# Reshaping a minibinder against a VapC family toxin

The starting design is a helical minibinder of 74 residues, lying against a type II toxin-antitoxin VapC family toxin from the Terrabacteria group.

Target sequence: MAVNFIADTNVVSELMRPQPNDNVIDWFYDHEGCVYLTSITVKELYFGMLRLPEGKRKDRLRQAITGIVMDCSDKTYSFDAFSGYLCAELHEKALSQGRTPTIEDLMIASICKRNDCVLATRNVKDFDYLDIDLVNPFEG

Starting binder: LARSLSSAERERAARRIIKIFHLARRLGSIGLFAFYLVSNFEEDDYDEIREFLEEQYPDEKDTRFLDQVMEFLE

Modelled complex:
Amino acid sequence: MAVNFIADTNVVSELMRPQPNDNVIDWFYDHEGCVYLTSITVKELYFGMLRLPEGKRKDRLRQAITGIVMDCSDKTYSFDAFSGYLCAELHEKALSQGRTPTIEDLMIASICKRNDCVLATRNVKDFDYLDIDLVNPFEG
Amino acid sequence: LARSLSSAERERAARRIIKIFHLARRLGSIGLFAFYLVSNFEEDDYDEIREFLEEQYPDEKDTRFLDQVMEFLE
């Protein structure tokens, strides 16, 4: 069985930087066809665009993000009811360990668990106490 | 590419454009390359980038993909 991955927003965003980390680029090449997005990443990208001043650049970013969502429509997982159950369990576990994860991190982790995916993220420490599999594409 | 950059900086930018274009092409993601262009370049740069990529990737599949990206941004 092929391993499937969910790319955290920071991993996807790296491709948009002026000088993307070569390890991240290579990671996407190596896992072609096995990388998924979540609706949480869509929200974070779109929100980042909405905060920009009105103008042509904002309008073009809106189109580009919409394009990514359309291109990846069969490779984007949503936060569904079963993710909600898992999210609640992960949240209770985090609090019992004295941790205060963001709701976004909990939702992403729950989607990973829901769909049996490895989470690709730069922020391994934000997730390593949760019961999910992790990889950091920034490290070669 | 950006006129304020040194020759070395333009060369590095060109190599990164190639890397992201090739990745977006393999993933079949018009939106990914569009997002990269809007994030890193101005509208005035797009014709120069298009000509550069057409030189680097002259085959029909690559030029068709690039046309789709540019039409998407119009």
């Amino acid at each position: 069985m092929a391993v499937n991955f969910i790319a955290d927003t920071n991993v996807v965003s790296e491709l948009m930087r002026p000088q993307p980390n070569d390890n991240v680029i290579d990671w996407f090449y190596d896992h072609e066809g096995c990388v998924y997005l979540t609706s949480i990443t869509v929200k974070e990208l779109y929100f980042g665009m909405l905060r920009l001043p009105e103008g042509k650049r904002k309008d073009r970013l809106r189109q580009a993000i919409t394009g990514i969502v359309m291109d990846c429509s069969d490779k984007t997982y949503s936060f569904d009811a079963f993710s909600g159950y898992l999210c609640a369990e992960l949240h209770e576990k985090a609090l019992s360990q004295g941790r205060t994860p963001t709701i976004e991190d909990l939702m992403i982790a729950s989607i990973c668990k829901r769909n049996d995916c490895v989470l690709a993220t730069r922020n391994v420490k934000d997730f390593d106490y949760l019961d999910i599999d992790l990889v950091n594409p920034f490290e070669g | 590419l950006a006129r304020s950059l040194s020759s070395a900086e333009r060369e590095r930018a060109a190599r990164r454009i190639i890397k992201i274009f090739h990745l977006a092409r393999r993933l079949g993601s018009i939106g990914l390359f569009a997002f990269y262009l809007v994030s890193n370049f101005e509208e005035d740069d797009y014709d120069e980038i298009r000509e550069f990529l057409e030189e680097q990737y002259p085959d029909e599949k690559d030029t068709r993909f690039l046309d789709q990206v540019m039409e998407f941004l119009e």

The binder's first helix runs across the target from Gln19 and Pro20 to Tyr29 and Glu32. Its second covers target Leu15 and Met16 and meets the helix running from Lys56 to Asp71, which the binder's third and fourth helices also touch. The structures and binding effects described here, however believable, are computed and have not been measured.

Each variant is built on and compared with the incumbent, the best design so far. Edited positions always belong to the binder.

## 1. Positions 20, 36 and 43

The first variant changes isoleucine 20 to leucine, tyrosine 36 to asparagine and glutamate 43 to arginine. Ile20 packs against target Pro20 and Ile25, Tyr36 rests on Met16, and Glu43 forms salt bridges with Lys56 and Arg60.

Predicted affinity falls, and the starting design stays. Leu20 keeps only target Ile25, Asn36 trades its packing for a hydrogen bond to the Leu15 backbone, and Arg43 puts positive charge beside Arg60. Repulsion and lost packing are both plausible causes, but cannot be separated here.

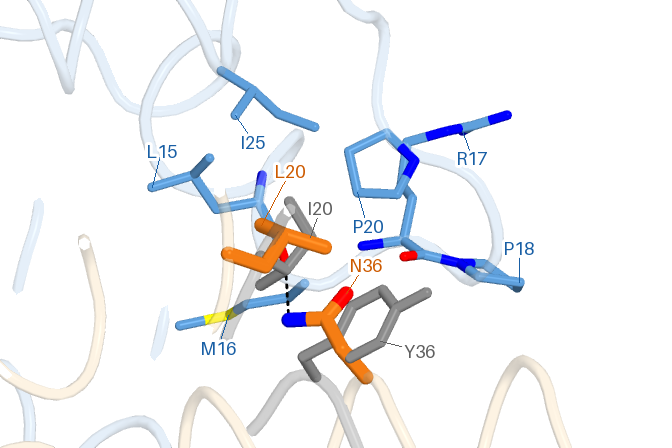
Tyrosine 36 to asparagine and isoleucine 20 to leucine, with old side chains gray, new ones orange, and target residues including Leu15, Met16, Pro20 and Ile25 blue. Throughout, dashed lines are the polar contacts of just the one model drawn; the discussion ignores those that don't recur across predictions.

## 2. Position 39

Serine 39 to valine alters a second-helix residue that only grazes target Met16, Arg57 and Leu61.

Predicted affinity holds level, so the edit is dropped. Val39 hydrogen-bonds to target Arg57 through its backbone, which needs no particular side chain.

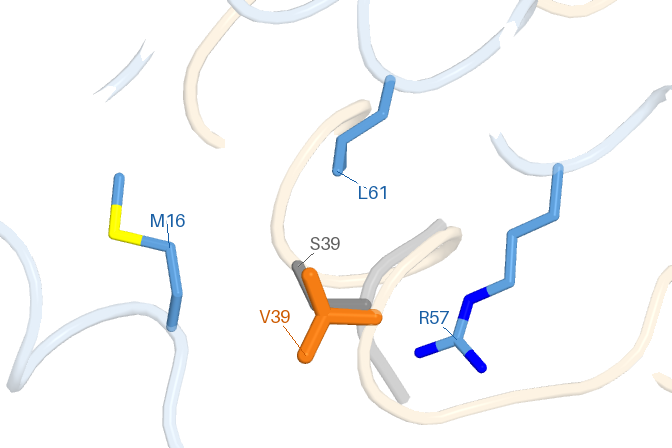
Serine 39 to valine, beside target Met16, Arg57 and Leu61.

## 3. Position 40

Next comes asparagine 40 to glutamate. Asn40 hydrogen-bonds to the backbone of target Met16 and leans on Pro18.

The edit is predicted to diminish binding and is discarded. Glu40 keeps the proline contact but loses the hydrogen bond, probably because a carboxylate, unlike an amide, cannot donate to a backbone carbonyl.

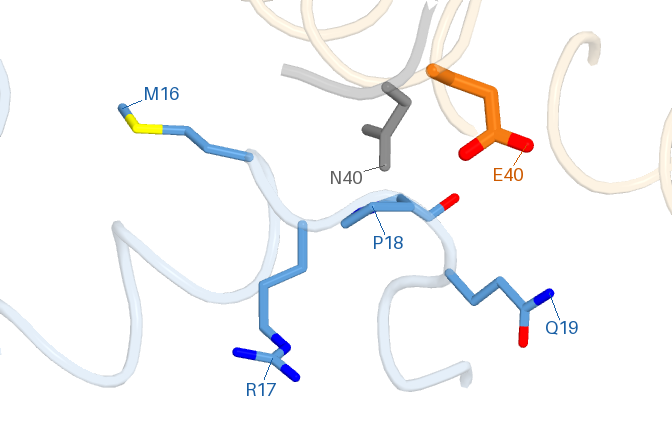
Asparagine 40 to glutamate, beside target Met16 through Gln19.

## 4. Position 31

Glycine 31 to histidine adds a side chain early in the second helix, where the backbone alone hydrogen-bonds to target Asp71.

Predicted affinity rises sharply, and this variant becomes the incumbent. His31 packs against target Gly67 and Ile68 and hydrogen-bonds to both Asp71 and the Gly67 backbone. The ring seems to fill space left open by the target's glycine while satisfying the polar groups around it. Binder Ile30 loses its backbone bond to Asp71, while Arg16, Leu27 and Tyr36 gain contacts.

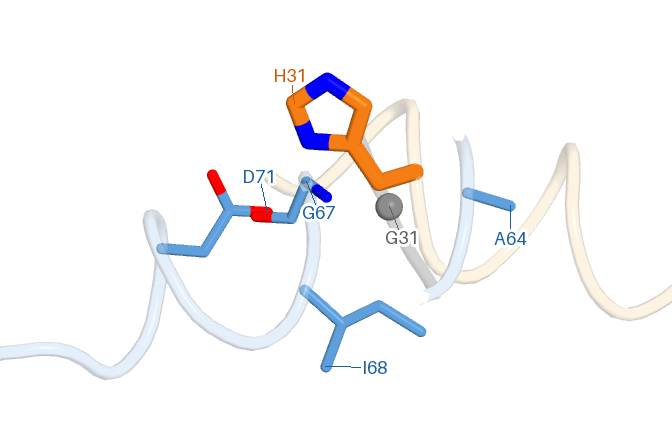
Glycine 31 to histidine, beside target Ala64, Gly67, Ile68 and Asp71.

## 5. Position 39

Serine 39 to valine returns, now with His31 present and the Ser39 backbone bonded to target Arg57.

This time predicted affinity falls, and serine stays. Val39 packs on target Met16 but lacks the Arg57 bond. Since the same edit was neutral earlier, its cost probably depends on how the helix is seated.

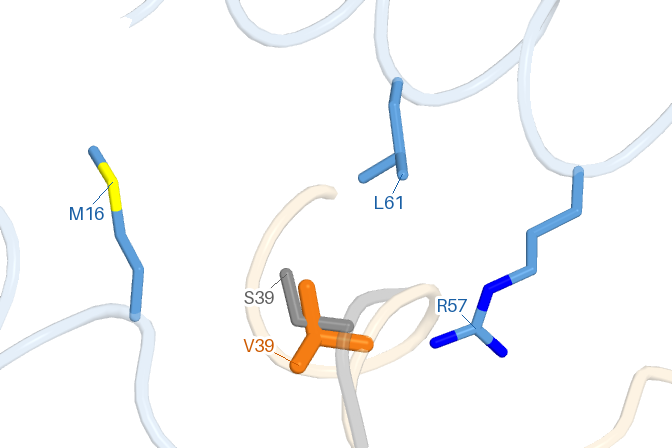
Serine 39 to valine, near target Met16, Arg57 and Leu61.

## 6. Position 39

Serine 39 to glutamine puts a longer polar side chain on the residue whose backbone holds target Arg57.

Predicted binding is essentially unchanged, and the incumbent stands. Gln39 reaches target Met16 and also hydrogen-bonds to Arg57. Across these variants, keeping a link to Arg57 appears to matter more than touching Met16.

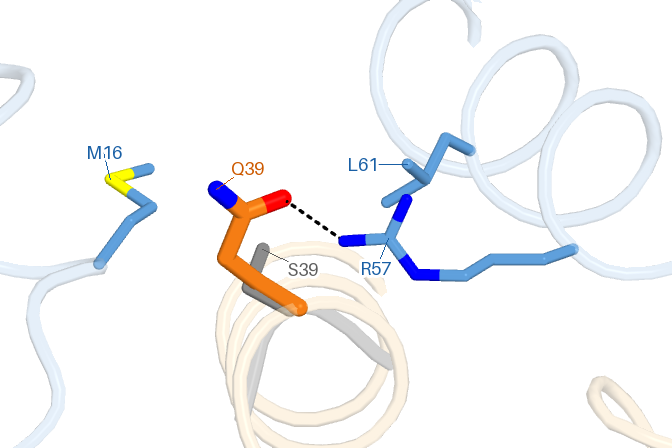
Serine 39 to glutamine, beside target Met16, Arg57 and Leu61.

## 7. Position 26

In the first helix, the edit is arginine 26 to lysine. Arg26 lies against target Tyr29 and Glu32 and hydrogen-bonds to the Tyr29 backbone.

With no appreciable shift in predicted affinity, the edit is set aside. Lys26 keeps the packing without the hydrogen bond, suggesting that either long, basic side chain will do.

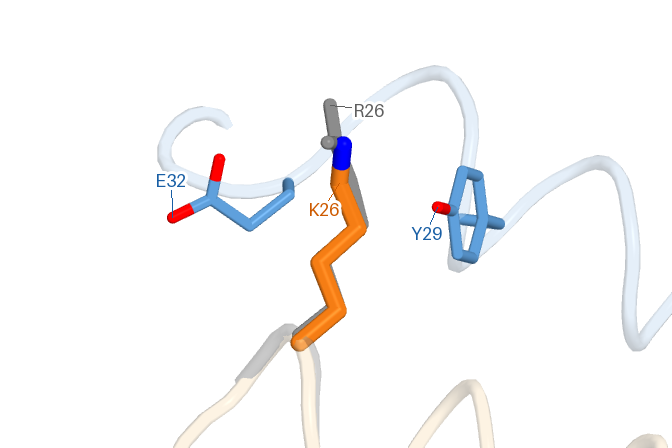
Arginine 26 to lysine, beside target Tyr29 and Glu32.

## 8. Positions 1, 26 and 35

This variant combines leucine 1 to phenylalanine, arginine 26 to lysine and phenylalanine 35 to alanine. Leu1 has no stable target contact, Arg26 sits on Tyr29 and Glu32, and Phe35 nestles among Met16, Leu61, Ala64, Ile65 and Ile68.

Together they are predicted to boost binding, and all three carry forward. Phe1 makes no lasting contact, Lys26 packs as it did alone, and Ala35 touches only target Met16. Binder Ile20 and Leu32 gain contact with target Leu15, Leu32 leaves Met16, and Asn40 bonds to the Arg17 backbone. Removing the ring may let the helices settle differently, but the alanine is never tested alone and cannot be given the credit.

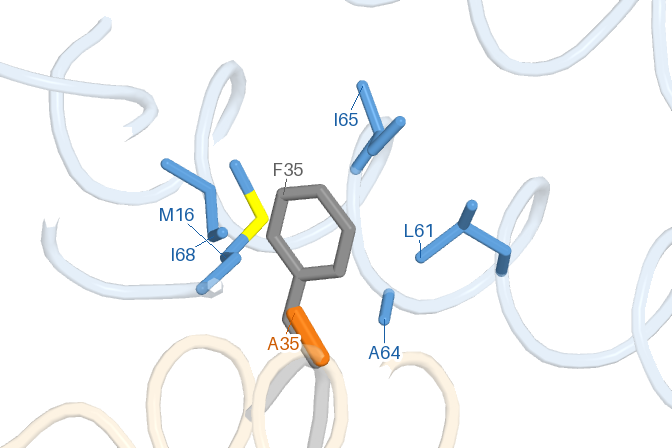
Phenylalanine 35 to alanine, among target Met16, Leu61, Ala64, Ile65 and Ile68.

## 9. Position 43

Glutamate 43 to aspartate shortens the third-helix acid that pairs with target Lys56 and Arg60 and packs along the latter.

Predicted affinity stays about the same, and glutamate is retained. Asp43 loses the packing but keeps both salt bridges, so charge probably matters more than length.

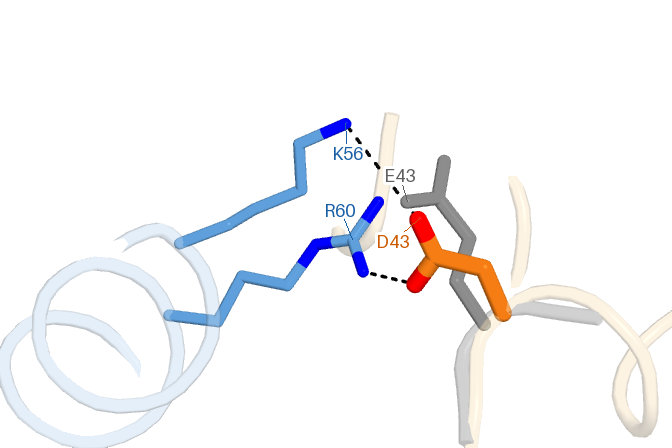
Glutamate 43 to aspartate, beside target Lys56 and Arg60.

## 10. Position 31

Histidine 31 to arginine replaces the ring that packs on target Gly67 and Ile68 and hydrogen-bonds to Gly67 and Asp71.

Predicted affinity falls steeply, so histidine stays. Arg31 preserves the packing and forms a salt bridge with target Asp71, but the Gly67 backbone bond disappears, as does binder Ser29's bond to Asp71. The site apparently rewards histidine's compact shape and bonding geometry more than positive charge.

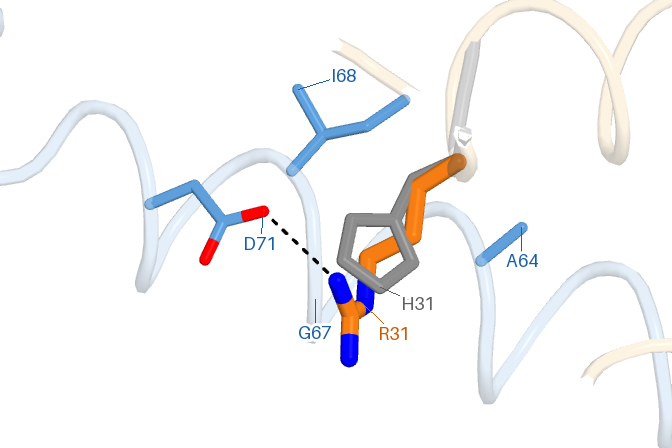
Histidine 31 to arginine, beside target Ala64, Gly67, Ile68 and Asp71.

## 11. Position 16

The next edit is arginine 16 to asparagine. Arg16 lies across target Gln19 and Pro20, bonds to the Pro20 backbone and forms a salt bridge with Asp22.

Predicted affinity rises, making this the new incumbent. Asn16 stays against target Pro20 and hydrogen-bonds to the Pro18 backbone. Its predecessor's salt bridge is gone, along with one between binder Lys19 and target Asp26. A short amide may fit this loop with less loss of flexibility, and exposed salt bridges often contribute little.

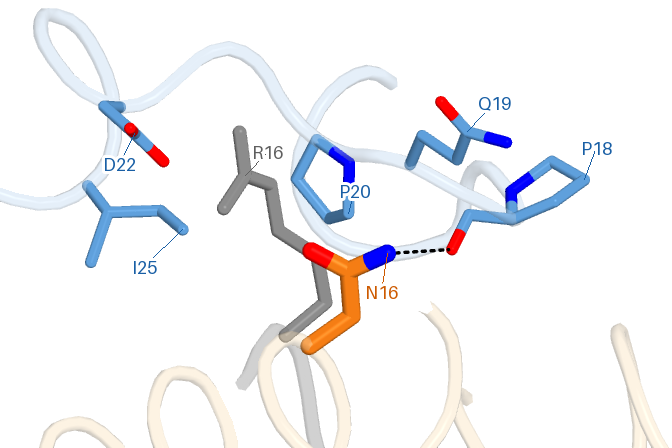
Arginine 16 to asparagine, beside target Pro18, Gln19, Pro20, Asp22 and Ile25.

## 12. Position 62

Aspartate 62 to alanine removes a fourth-helix charge that has no consistent target contact.

The effect on predicted binding is negligible, and the edit is left behind. Ala62 is likewise off the interface. Elsewhere, binder Arg12 meets target Gln19, and binder His22 loses its hydrogen bond to Tyr29.

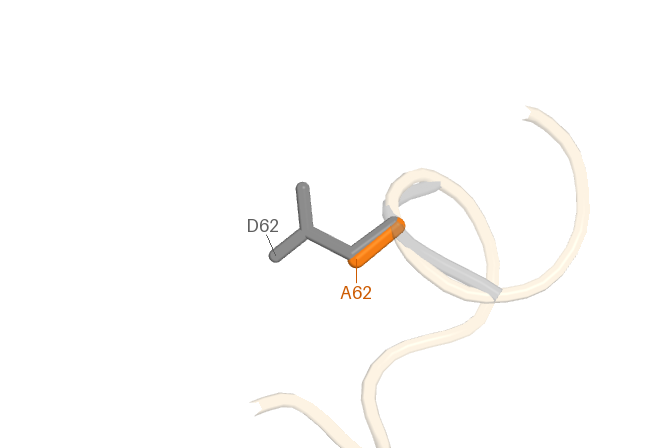
Aspartate 62 to alanine, with no target residue close enough to draw.

## 13. Positions 12, 46 and 72

Here the edits are arginine 12 to isoleucine, tyrosine 46 to phenylalanine and phenylalanine 72 to leucine. Arg12 brushes target Gln19, Tyr46 brushes Arg60, and Phe72 packs on Gln63 and Ala64.

Predicted affinity hardly moves, and none is adopted. Ile12 and Phe46 now pack on target Gln19 and Arg60 respectively, while Leu72 keeps only Gln63. Binder His31 gains contact with Ala64 but loses its Gly67 bond, so gains and losses may cancel.

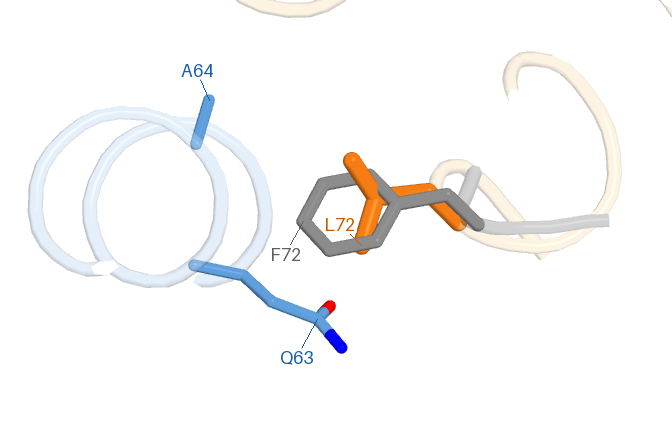
Phenylalanine 72 to leucine, beside target Gln63 and Ala64.

## 14. Positions 34, 36 and 43

Alanine 34 to valine accompanies tyrosine 36 to glutamate and glutamate 43 to alanine. Ala34 skims target Ala64, Tyr36 covers Met16 and Pro20 and bonds to the Pro18 backbone, and Glu43 pairs with Arg60.

The combination is predicted to diminish binding greatly and is rejected. Val34 packs on target Ala64, but Glu36 and Ala43 scarcely reach the target, and binder His31 loses its Gly67 bond. Losing both aromatic packing and a salt bridge is a likely cause, though no edit is isolated.

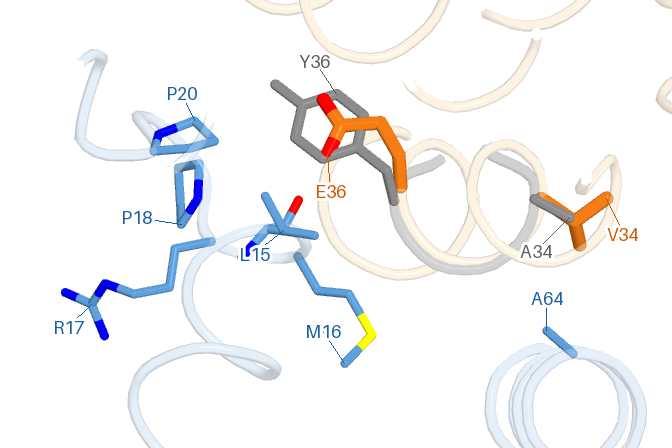
Tyrosine 36 to glutamate and alanine 34 to valine, near target Leu15 through Pro18, Pro20 and Ala64.

## 15. Position 15

Arginine 15 to glutamine changes a first-helix residue with no persistent target contact.

Predicted affinity is much as before, and arginine remains. Gln15 finds no partner either, which probably explains the indifference.

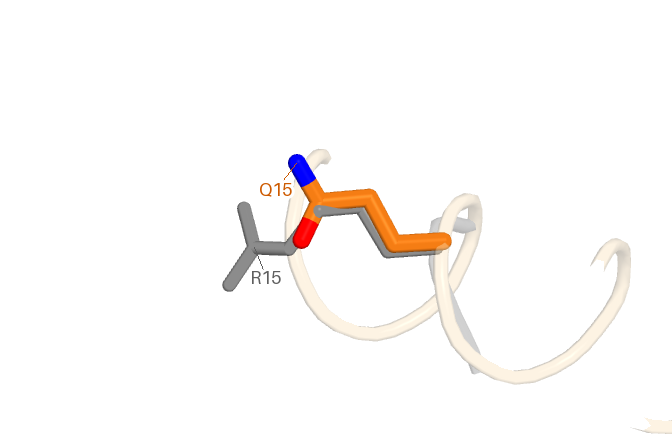
Arginine 15 to glutamine, with no target residue within drawing range.

## 16. Position 74

At the binder's C-terminus, glutamate 74 to asparagine neutralizes a side chain that just reaches target Arg60.

The incumbent stays, as predicted binding shows no clear change. Asn74 makes no stable contact. Binder His22 again loses its bond to target Tyr29, suggesting that bond is dispensable.

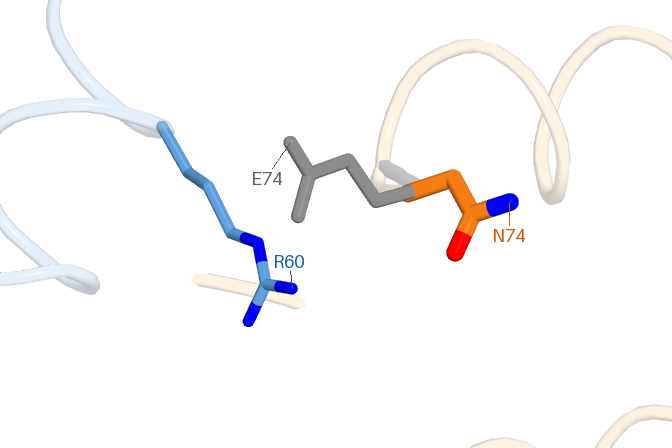
Glutamate 74 to asparagine, near target Arg60.

## 17. Position 41

Phenylalanine 41 to tyrosine adds a hydroxyl to a loop residue in glancing contact with target Arg57.

Predicted affinity is steady, and the edit is not kept. Tyr41 is just as marginal, and its hydroxyl finds no partner on the target.

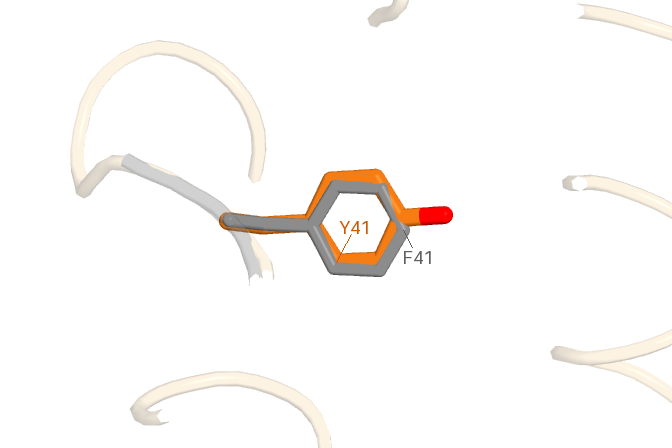
Phenylalanine 41 to tyrosine, with no target residue near enough to show.

## The resulting design

The best design is variant 11, carrying Phe1, Asn16, Lys26, His31 and Ala35. Its modelled interface is confident, and its predicted affinity is far above that of the start.

Final binder: FARSLSSAERERAARNIIKIFHLARKLGSIHLFAAYLVSNFEEDDYDEIREFLEEQYPDEKDTRFLDQVMEFLE

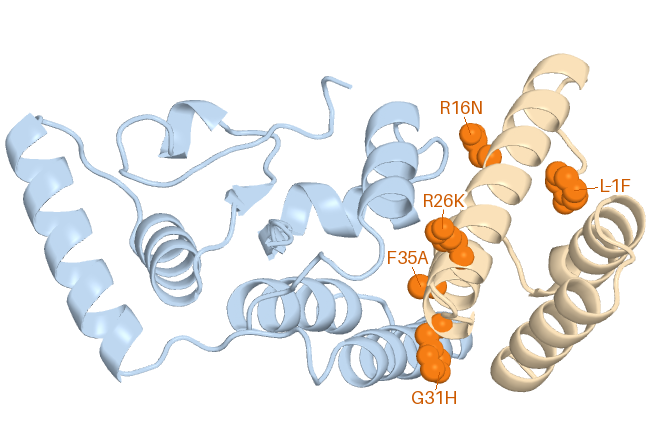
The whole final complex, with the target pale blue, the binder pale orange and the changed side chains as orange spheres.

## What this target wants

The predictions favor histidine at binder position 31 most clearly, packed against target Gly67 and Ile68 and bonded to Asp71. They also favor short amides at 16 and 40, where they can hydrogen-bond to the target backbone around Met16 and Pro18.

The modelled hydrophobic contact rests on binder Ile20, Leu23, Leu32 and Tyr36, covering target Leu15, Met16, Pro20, Ile25, Phe28 and Tyr29, with Val38 against Leu61. Position 35 can be as small as alanine. Either acid serves at 43, facing target Arg60, and either lysine or arginine at 26. Both variants that remove Tyr36 and the acid at 43 lose predicted affinity, so it is prudent to keep both.

The predictions argue against arginine or glycine at 31, glutamate at 40 and, once His31 is present, valine at 39. They offer little for editing peripheral positions such as 15, 41, 62 and 74.